Researcher: What surface does the nanobody cover on this peptidase from Neisseriaceae?

Target: MTLRALSLLAVSAALVSGSLTAAAAPHKHSRAISQAQAVKIAKKRVGGGRVTDIDHSDGRWEIEIRRGCTEYDVDVSSQSGRVIKVDTDNHCDD

Starting nanobody: DVQLQESGGGSVQAGGSLTLSCTASGLNSGIANVGWYRQAPGKERELIATITYEGTTKYKDSVQGRFIITRDNTGDNTKSTVTLQMNRLKPEDTAVYYCNTYNKKRDVETWGQGTRVTVSS

A model of the two together, with the target as the first chain:
Amino acid sequence: MTLRALSLLAVSAALVSGSLTAAAAPHKHSRAISQAQAVKIAKKRVGGGRVTDIDHSDGRWEIEIRRGCTEYDVDVSSQSGRVIKVDTDNHCDD
Amino acid sequence: DVQLQESGGGSVQAGGSLTLSCTASGLNSGIANVGWYRQAPGKERELIATITYEGTTKYKDSVQGRFIITRDNTGDNTKSTVTLQMNRLKPEDTAVYYCNTYNKKRDVETWGQGTRVTVSS
Repeated sequence: MTLRALSLLAVSAALVSGSLTAAAAPHKHSRAISQAQAVKIAKKRVGGGRVTDIDHSDGRWEIEIRRGCTEYDVDVSSQSGRVIKVDTDNHCDD
Repeated sequence: DVQLQESGGGSVQAGGSLTLSCTASGLNSGIANVGWYRQAPGKERELIATITYEGTTKYKDSVQGRFIITRDNTGDNTKSTVTLQMNRLKPEDTAVYYCNTYNKKRDVETWGQGTRVTVSS
């Protein structure tokens, strides 16, 4: 009789989803992404490198990473850890 | 926006050890590279140790081998800590010690308030 338990769970999830808790609303106490977590995410996105600058503003971490003669600026959301933007600056001919 | 606070200063006898800490705080903390400076009475502030985010260190010759800078990047911004272990202290190490960081994107230097170290013979 496991089908009733699955239905109850689905109904409970639907009620929660239908009420407001399923919204992507910011949690007032939700844990923000730390500097260390943002750096890890940024390094994974660009394939490693050395962190050369870190800034935090407007709900995002801005992490500058150097890989050889290439610089990356990686924006990581403070709330979700999602990569918002990657800017690349190639200095190989400098 | 970012604030630095040094702690761990005090008085010790020559040959003793002290551990200084530099703690970052503030909603917009972004700390990549950190330096330790000191200023002895009547002297100019001097850079004595640096550490990059990656953990690469450099030391002024006068402290090389006696001072060890380390950092812990695993904490959150309110507990991001850079440590200066000072061993075999000499009277000439007497100074106010400051930590500092430079934010390249904003072109802004941030200093702590300083912590006093007194080494008596």

Modeller: It covers strands carrying the target's acidic D53, D55, E62 and E64, beside hydrophobic V51 and I54 and a helix bearing Q35, V39 and K43. All structures and binding changes here are computed predictions, not laboratory measurements. Numbering is sequential, with no antibody scheme.

Researcher: What does Y53R do in CDR2?

Modeller: The mutant is predicted to bind far more weakly than the start. The tyrosine rests against target V39, V51 and I54, while the arginine version has no reliable placement. A charged side chain probably suits this hydrophobic patch poorly.

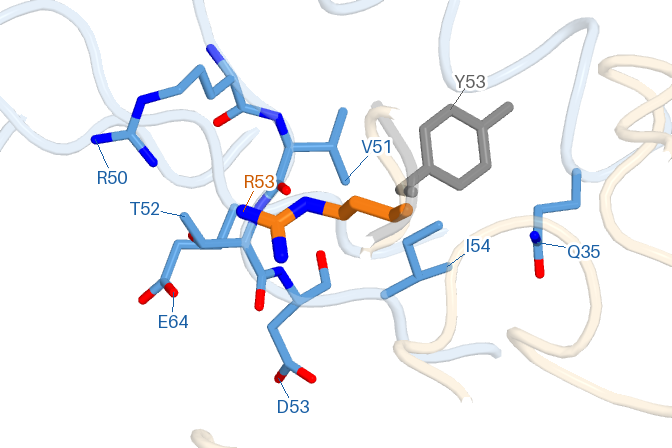
Y53R overlaid on the earlier pose near target V51 and I54, with the old side chain gray, the new orange and target residues blue. In every panel, a dashed line is a polar contact in that particular model; the text follows the consensus of the predictions, so the two can differ.

Researcher: And S29R in CDR1?

Modeller: It scores above the start and becomes the current lead. Serine only grazes target H56, whereas arginine hydrogen-bonds to its backbone, including through its own main chain. The pose shifts: binder N28 gains a backbone bond to H56, and binder R106 trades its bond to H56 for target S57. Better anchoring along this strand may explain the gain.

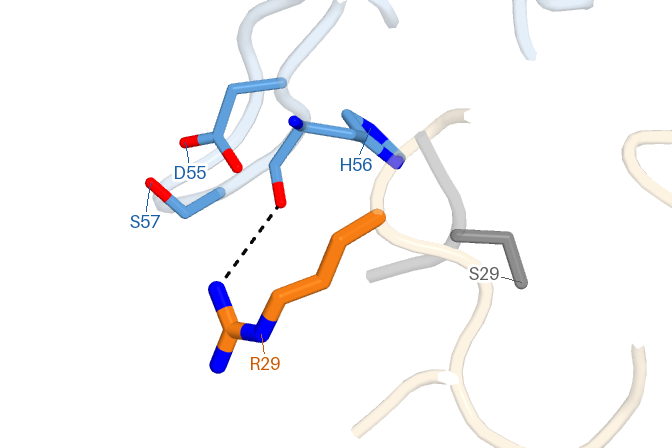
S29R beside target D55, H56 and S57.

Researcher: How does R29D/E54A/K105R fare?

Modeller: It scores far below the current lead, and its position is uncertain. The replacements alter binder R29 at target H56, remove the acid that pairs with target K43, and reshape the side chain meeting target E62. Any of them could be responsible.

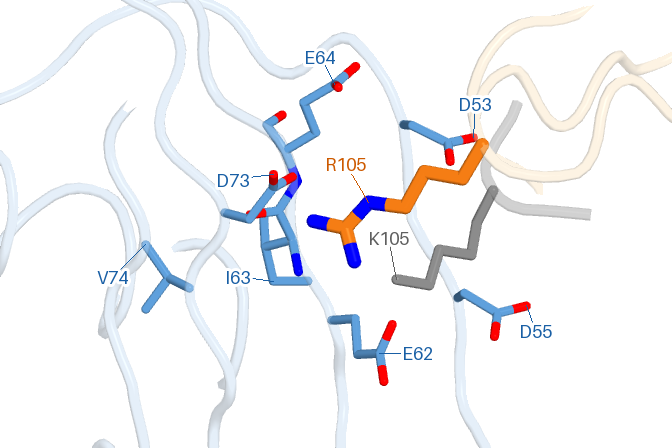
K105R overlaid on the earlier pose near target D53, D55 and E62.

Researcher: What about G30R/Y53D/E54Q?

Modeller: Predicted binding is far worse, with no dependable pose. The binder gives up its ring against target V39, V51 and I54 and its charge opposite K43, while adding bulk near W61. Each is a plausible cost, but none is isolated.

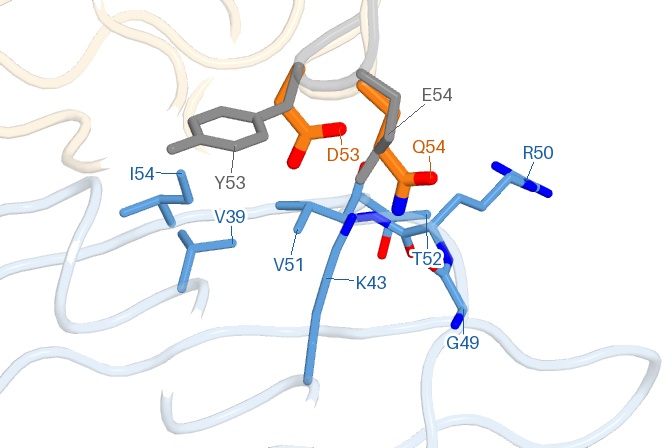
Y53D/E54Q overlaid on the earlier pose near target V39, K43 and V51.

Researcher: And G30D/I31D?

Modeller: This pair scores far below the current lead and cannot be placed reliably. Binder G30 lies close to target I54 and W61, and I31 bonds through its backbone to target Q35. Added carboxylates may be unwelcome near an already acidic surface.

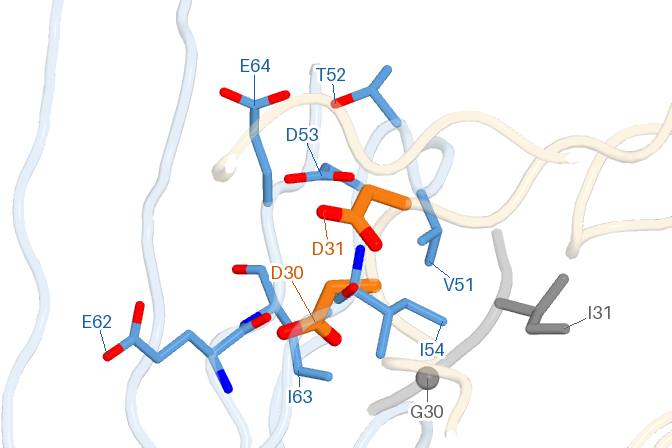
G30D/I31D overlaid on the earlier pose near target D53, I54 and E62.

Researcher: What happens with R29I/G30T/A32L?

Modeller: It is predicted to bind much more weakly, and the new contacts are unresolved. In the current lead, R29 bonds to target H56 and small A32 fits against target D53 and I54. Losing the arginine or crowding the loop could each hurt.

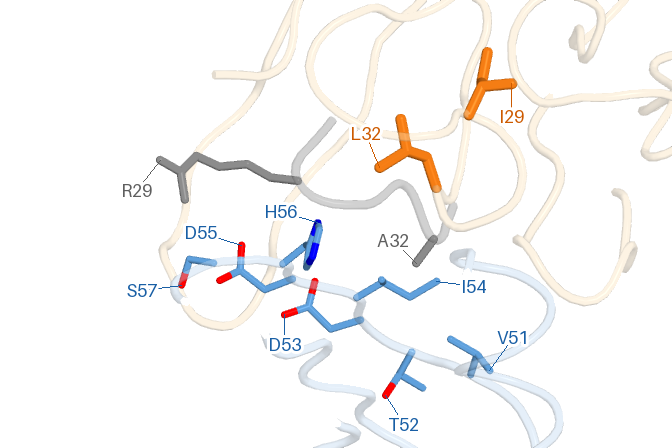
R29I/A32L overlaid on the earlier pose near target D53, I54 and H56.

Researcher: And I31R/N103R/K105N?

Modeller: It scores far below the current lead, without a trustworthy pose. Beforehand, binder I31 bonds to target Q35, N103 to target I54 and D55, and K105 pairs with target E62. Asparagine cannot keep that salt bridge, though the bulky arginines may also contribute.

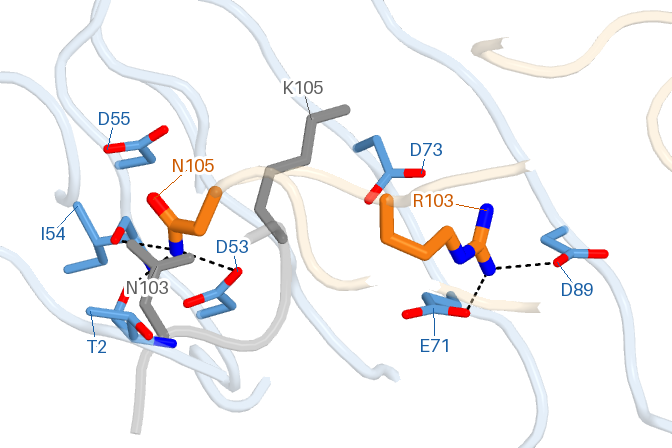
N103R/K105N with target D53, I54, D55 and D73.

Researcher: What does N28D/R29S/K104R give?

Modeller: Much weaker predicted binding. In a shifted pose, binder positions 28 and 29 lose their hydrogen bonds to target H56. R104 keeps the lysine's salt bridge to target E64 but not E71, and binder K105 switches from target E62 to D73. A looser CDR1 is one possible cause.

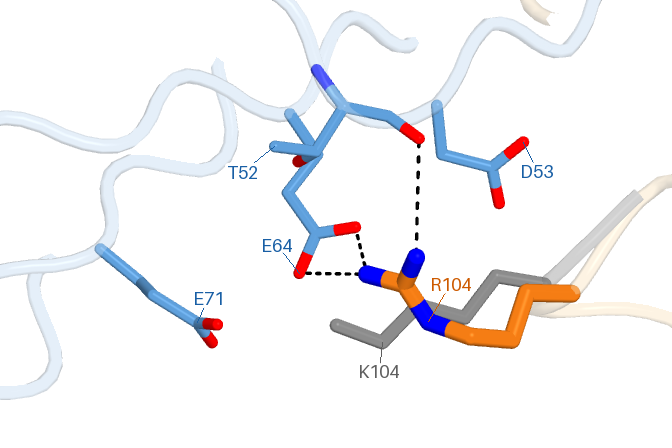
K104R beside target D53, E64 and E71.

Researcher: How about E54Y/R106L?

Modeller: The mutant scores far below the current lead, with no clear placement. Neutral residues replace the binder's salt-bridge partners for target K43 and D55, suggesting that charge pairing matters at one or both sites.

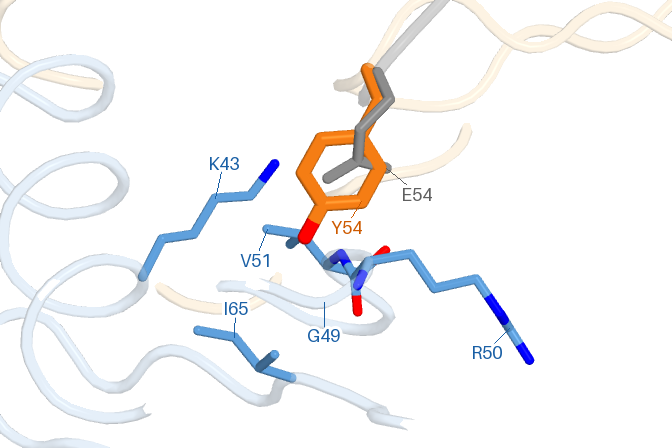
E54Y overlaid on the earlier pose near target K43, R50 and V51.

Researcher: And I31V/E54D/N103V?

Modeller: It is predicted to bind more tightly and becomes the current lead, retaining S29R. Binder V31 keeps the backbone bond to target Q35, and the shorter D54 still reaches target K43, R50 and V51. V103 exchanges hydrogen bonds to target I54 and D55 for packing against D55.

As the pose shifts, binder R29 gains a salt bridge to target D55, and R106 to target E62, while the main chains of N28 and R29 release target H56. Improved charge pairing may outweigh those losses, but no single replacement can take the credit.

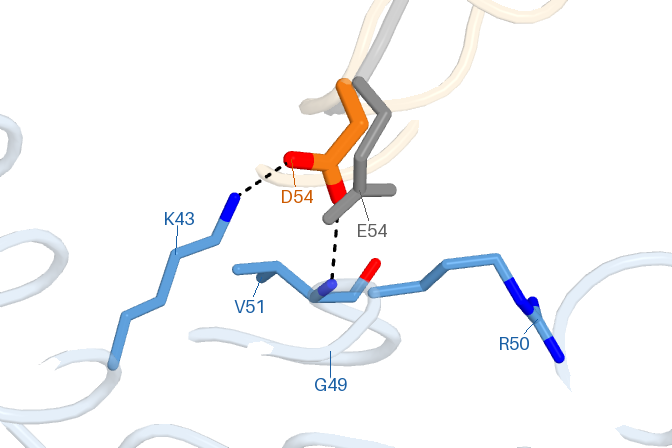
E54D near target K43, R50 and V51, with the old binder overlaid on the new pose.

Researcher: What about T50V/T101Y?

Modeller: It scores far below the current lead, and its pose is unresolved. Binder T50 lies against target L3, while T101 has no consistent target contact. These contacts do little to explain the drop.

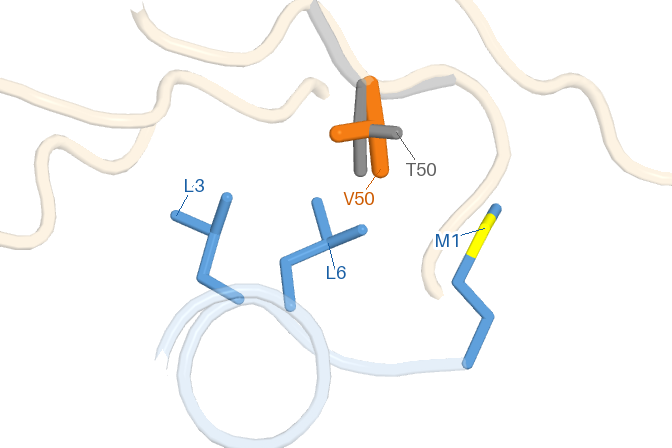
T50V overlaid on the earlier pose near target M1, L3 and L6.

Researcher: And L27S/G30L/Y102N?

Modeller: Binding is predicted to be far worse, with no reliable arrangement. The original residues make only glancing contacts: L27 with target H56, G30 around target I54 to H56, and Y102 with target R4, S7 and D53. The cost may lie in loop shape instead.

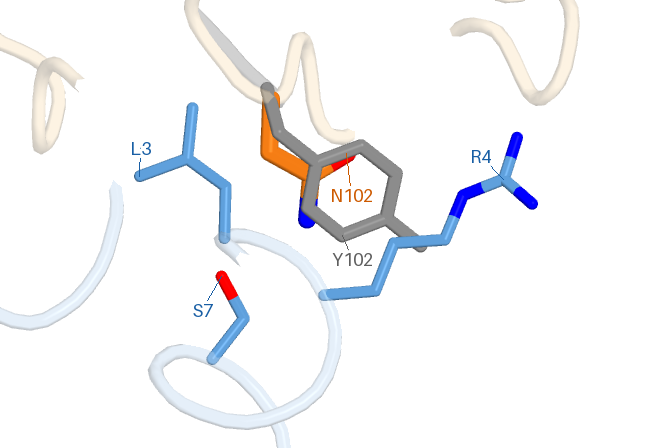
Y102N overlaid on the earlier pose near target L3, R4 and S7.

Researcher: How does R29P/G30S/V103R compare?

Modeller: It scores below the current lead. Binder S30 gains a hydrogen bond to the backbone of target I54, and R103 pairs with target D55. However, proline removes R29's salt bridge to D55, and binder R106 loses target E62 as the pose shifts. The new contacts apparently fail to compensate.

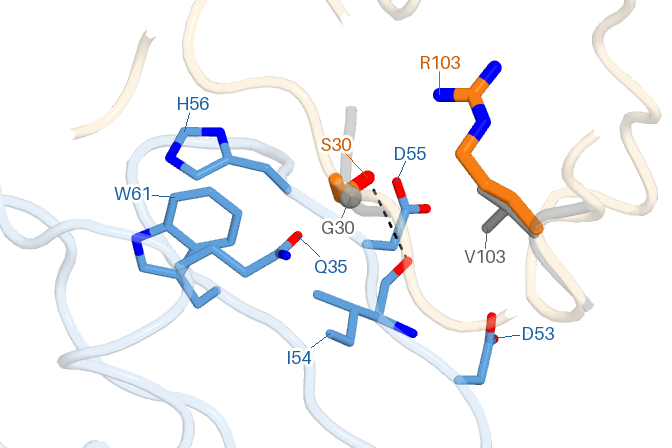
G30S/V103R beside target I54, D55 and H56.

Researcher: What does K105A do?

Modeller: It is predicted to bind far more weakly and has no convincing pose. The lysine lies against target E62, pairs with D73 and bonds through its backbone to D53. Alanine could still offer that backbone, so the side chain's reach and charge probably matter.

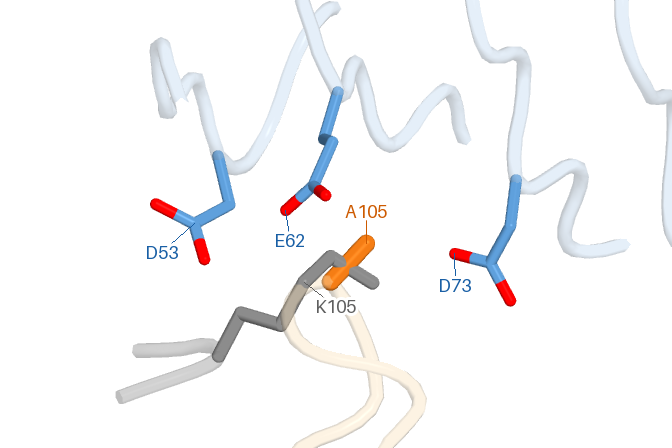
K105A with target D53, E62 and D73.

Researcher: And R29S?

Modeller: This reversion scores far below the current lead, leaving the placement uncertain. Serine cannot replace arginine's salt bridge to target D55. Since the starting nanobody docks with serine here, the shifted interface seems to have become more dependent on arginine.

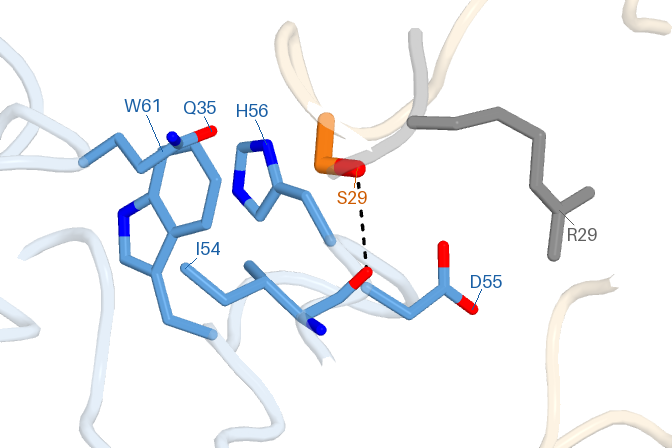
R29S with target D55, H56 and W61.

Researcher: What about T101F?

Modeller: It is predicted to bind much worse. Neither residue contacts the target consistently, yet the pose moves: binder N28 and N77 gain bonds to target H56, N33 bonds to target T52, and K105 loses its packing against target E62. The contacts give no clear explanation, though a large ring might reshape CDR3.

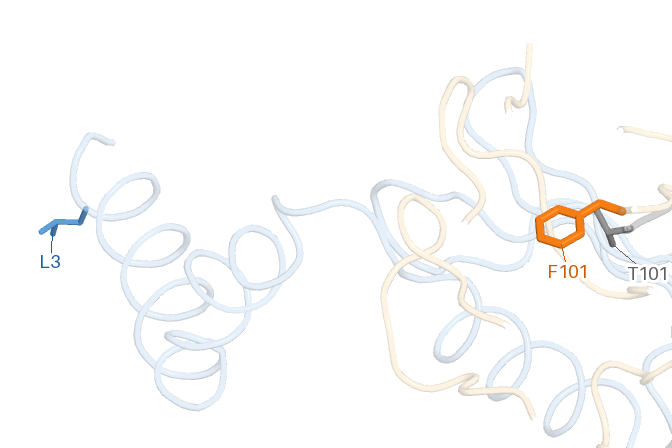
T101F with target L3.

Researcher: And N28G/Y102K?

Modeller: It scores above the current lead and takes its place. Binder G28 makes a backbone hydrogen bond to target H56, which the asparagine only brushes. K102 stays marginally in touch with target D53, dropping the tyrosine's light contacts with R4 and S7, and binder K105 turns its packing against target E62 into a salt bridge. Glycine's flexibility or extra positive charge may help, but their effects are not separated.

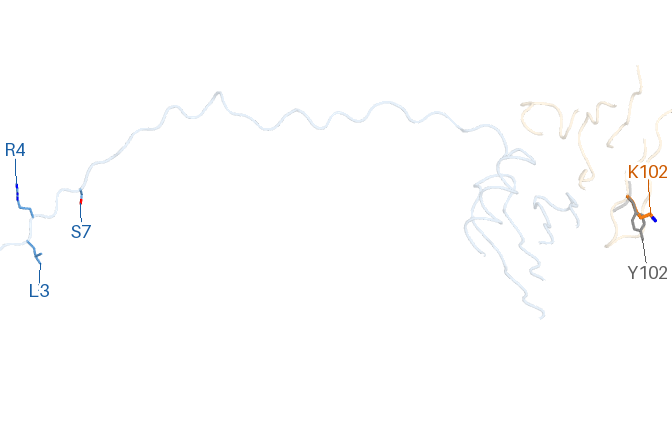
Y102K with target L3, R4 and S7.

Researcher: Which design is best overall?

Modeller: The one carrying N28G/S29R/I31V/E54D/Y102K/N103V, which is predicted to bind far better than the start, with a confidently modelled interface.

Final nanobody: DVQLQESGGGSVQAGGSLTLSCTASGLGRGVANVGWYRQAPGKERELIATITYDGTTKYKDSVQGRFIITRDNTGDNTKSTVTLQMNRLKPEDTAVYYCNTKVKKRDVETWGQGTRVTVSS

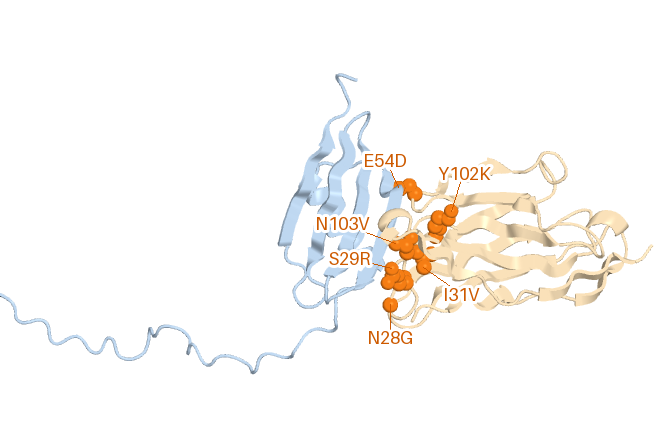
The final complex, with the target pale blue, the binder pale orange and side chains that differ from the start as orange spheres.

Researcher: What does this target want from a binder?

Modeller: The predictions favor long, positive side chains facing the acidic strands: binder R29 at target D55, K105 at target E62 and D73, and R106 at target D55 and E62. Single replacements support R29 and K105 most directly. In CDR2, they favor aromatic Y53 against target V39, V51 and I54, with an acid at binder position 54 for target K43.

Compact binder A32 and V103 pack against the strand, while the backbones of G28, V31 and both K104 and K105 hold target H56, Q35 and D53, respectively. Framework K79 also rests against target Q35 and W61.

The predictions argue against removing those charges, putting a charge at binder position 53 or placing an aromatic ring at 101. Keeping binder G30 also looks prudent, although every replacement there comes with other changes.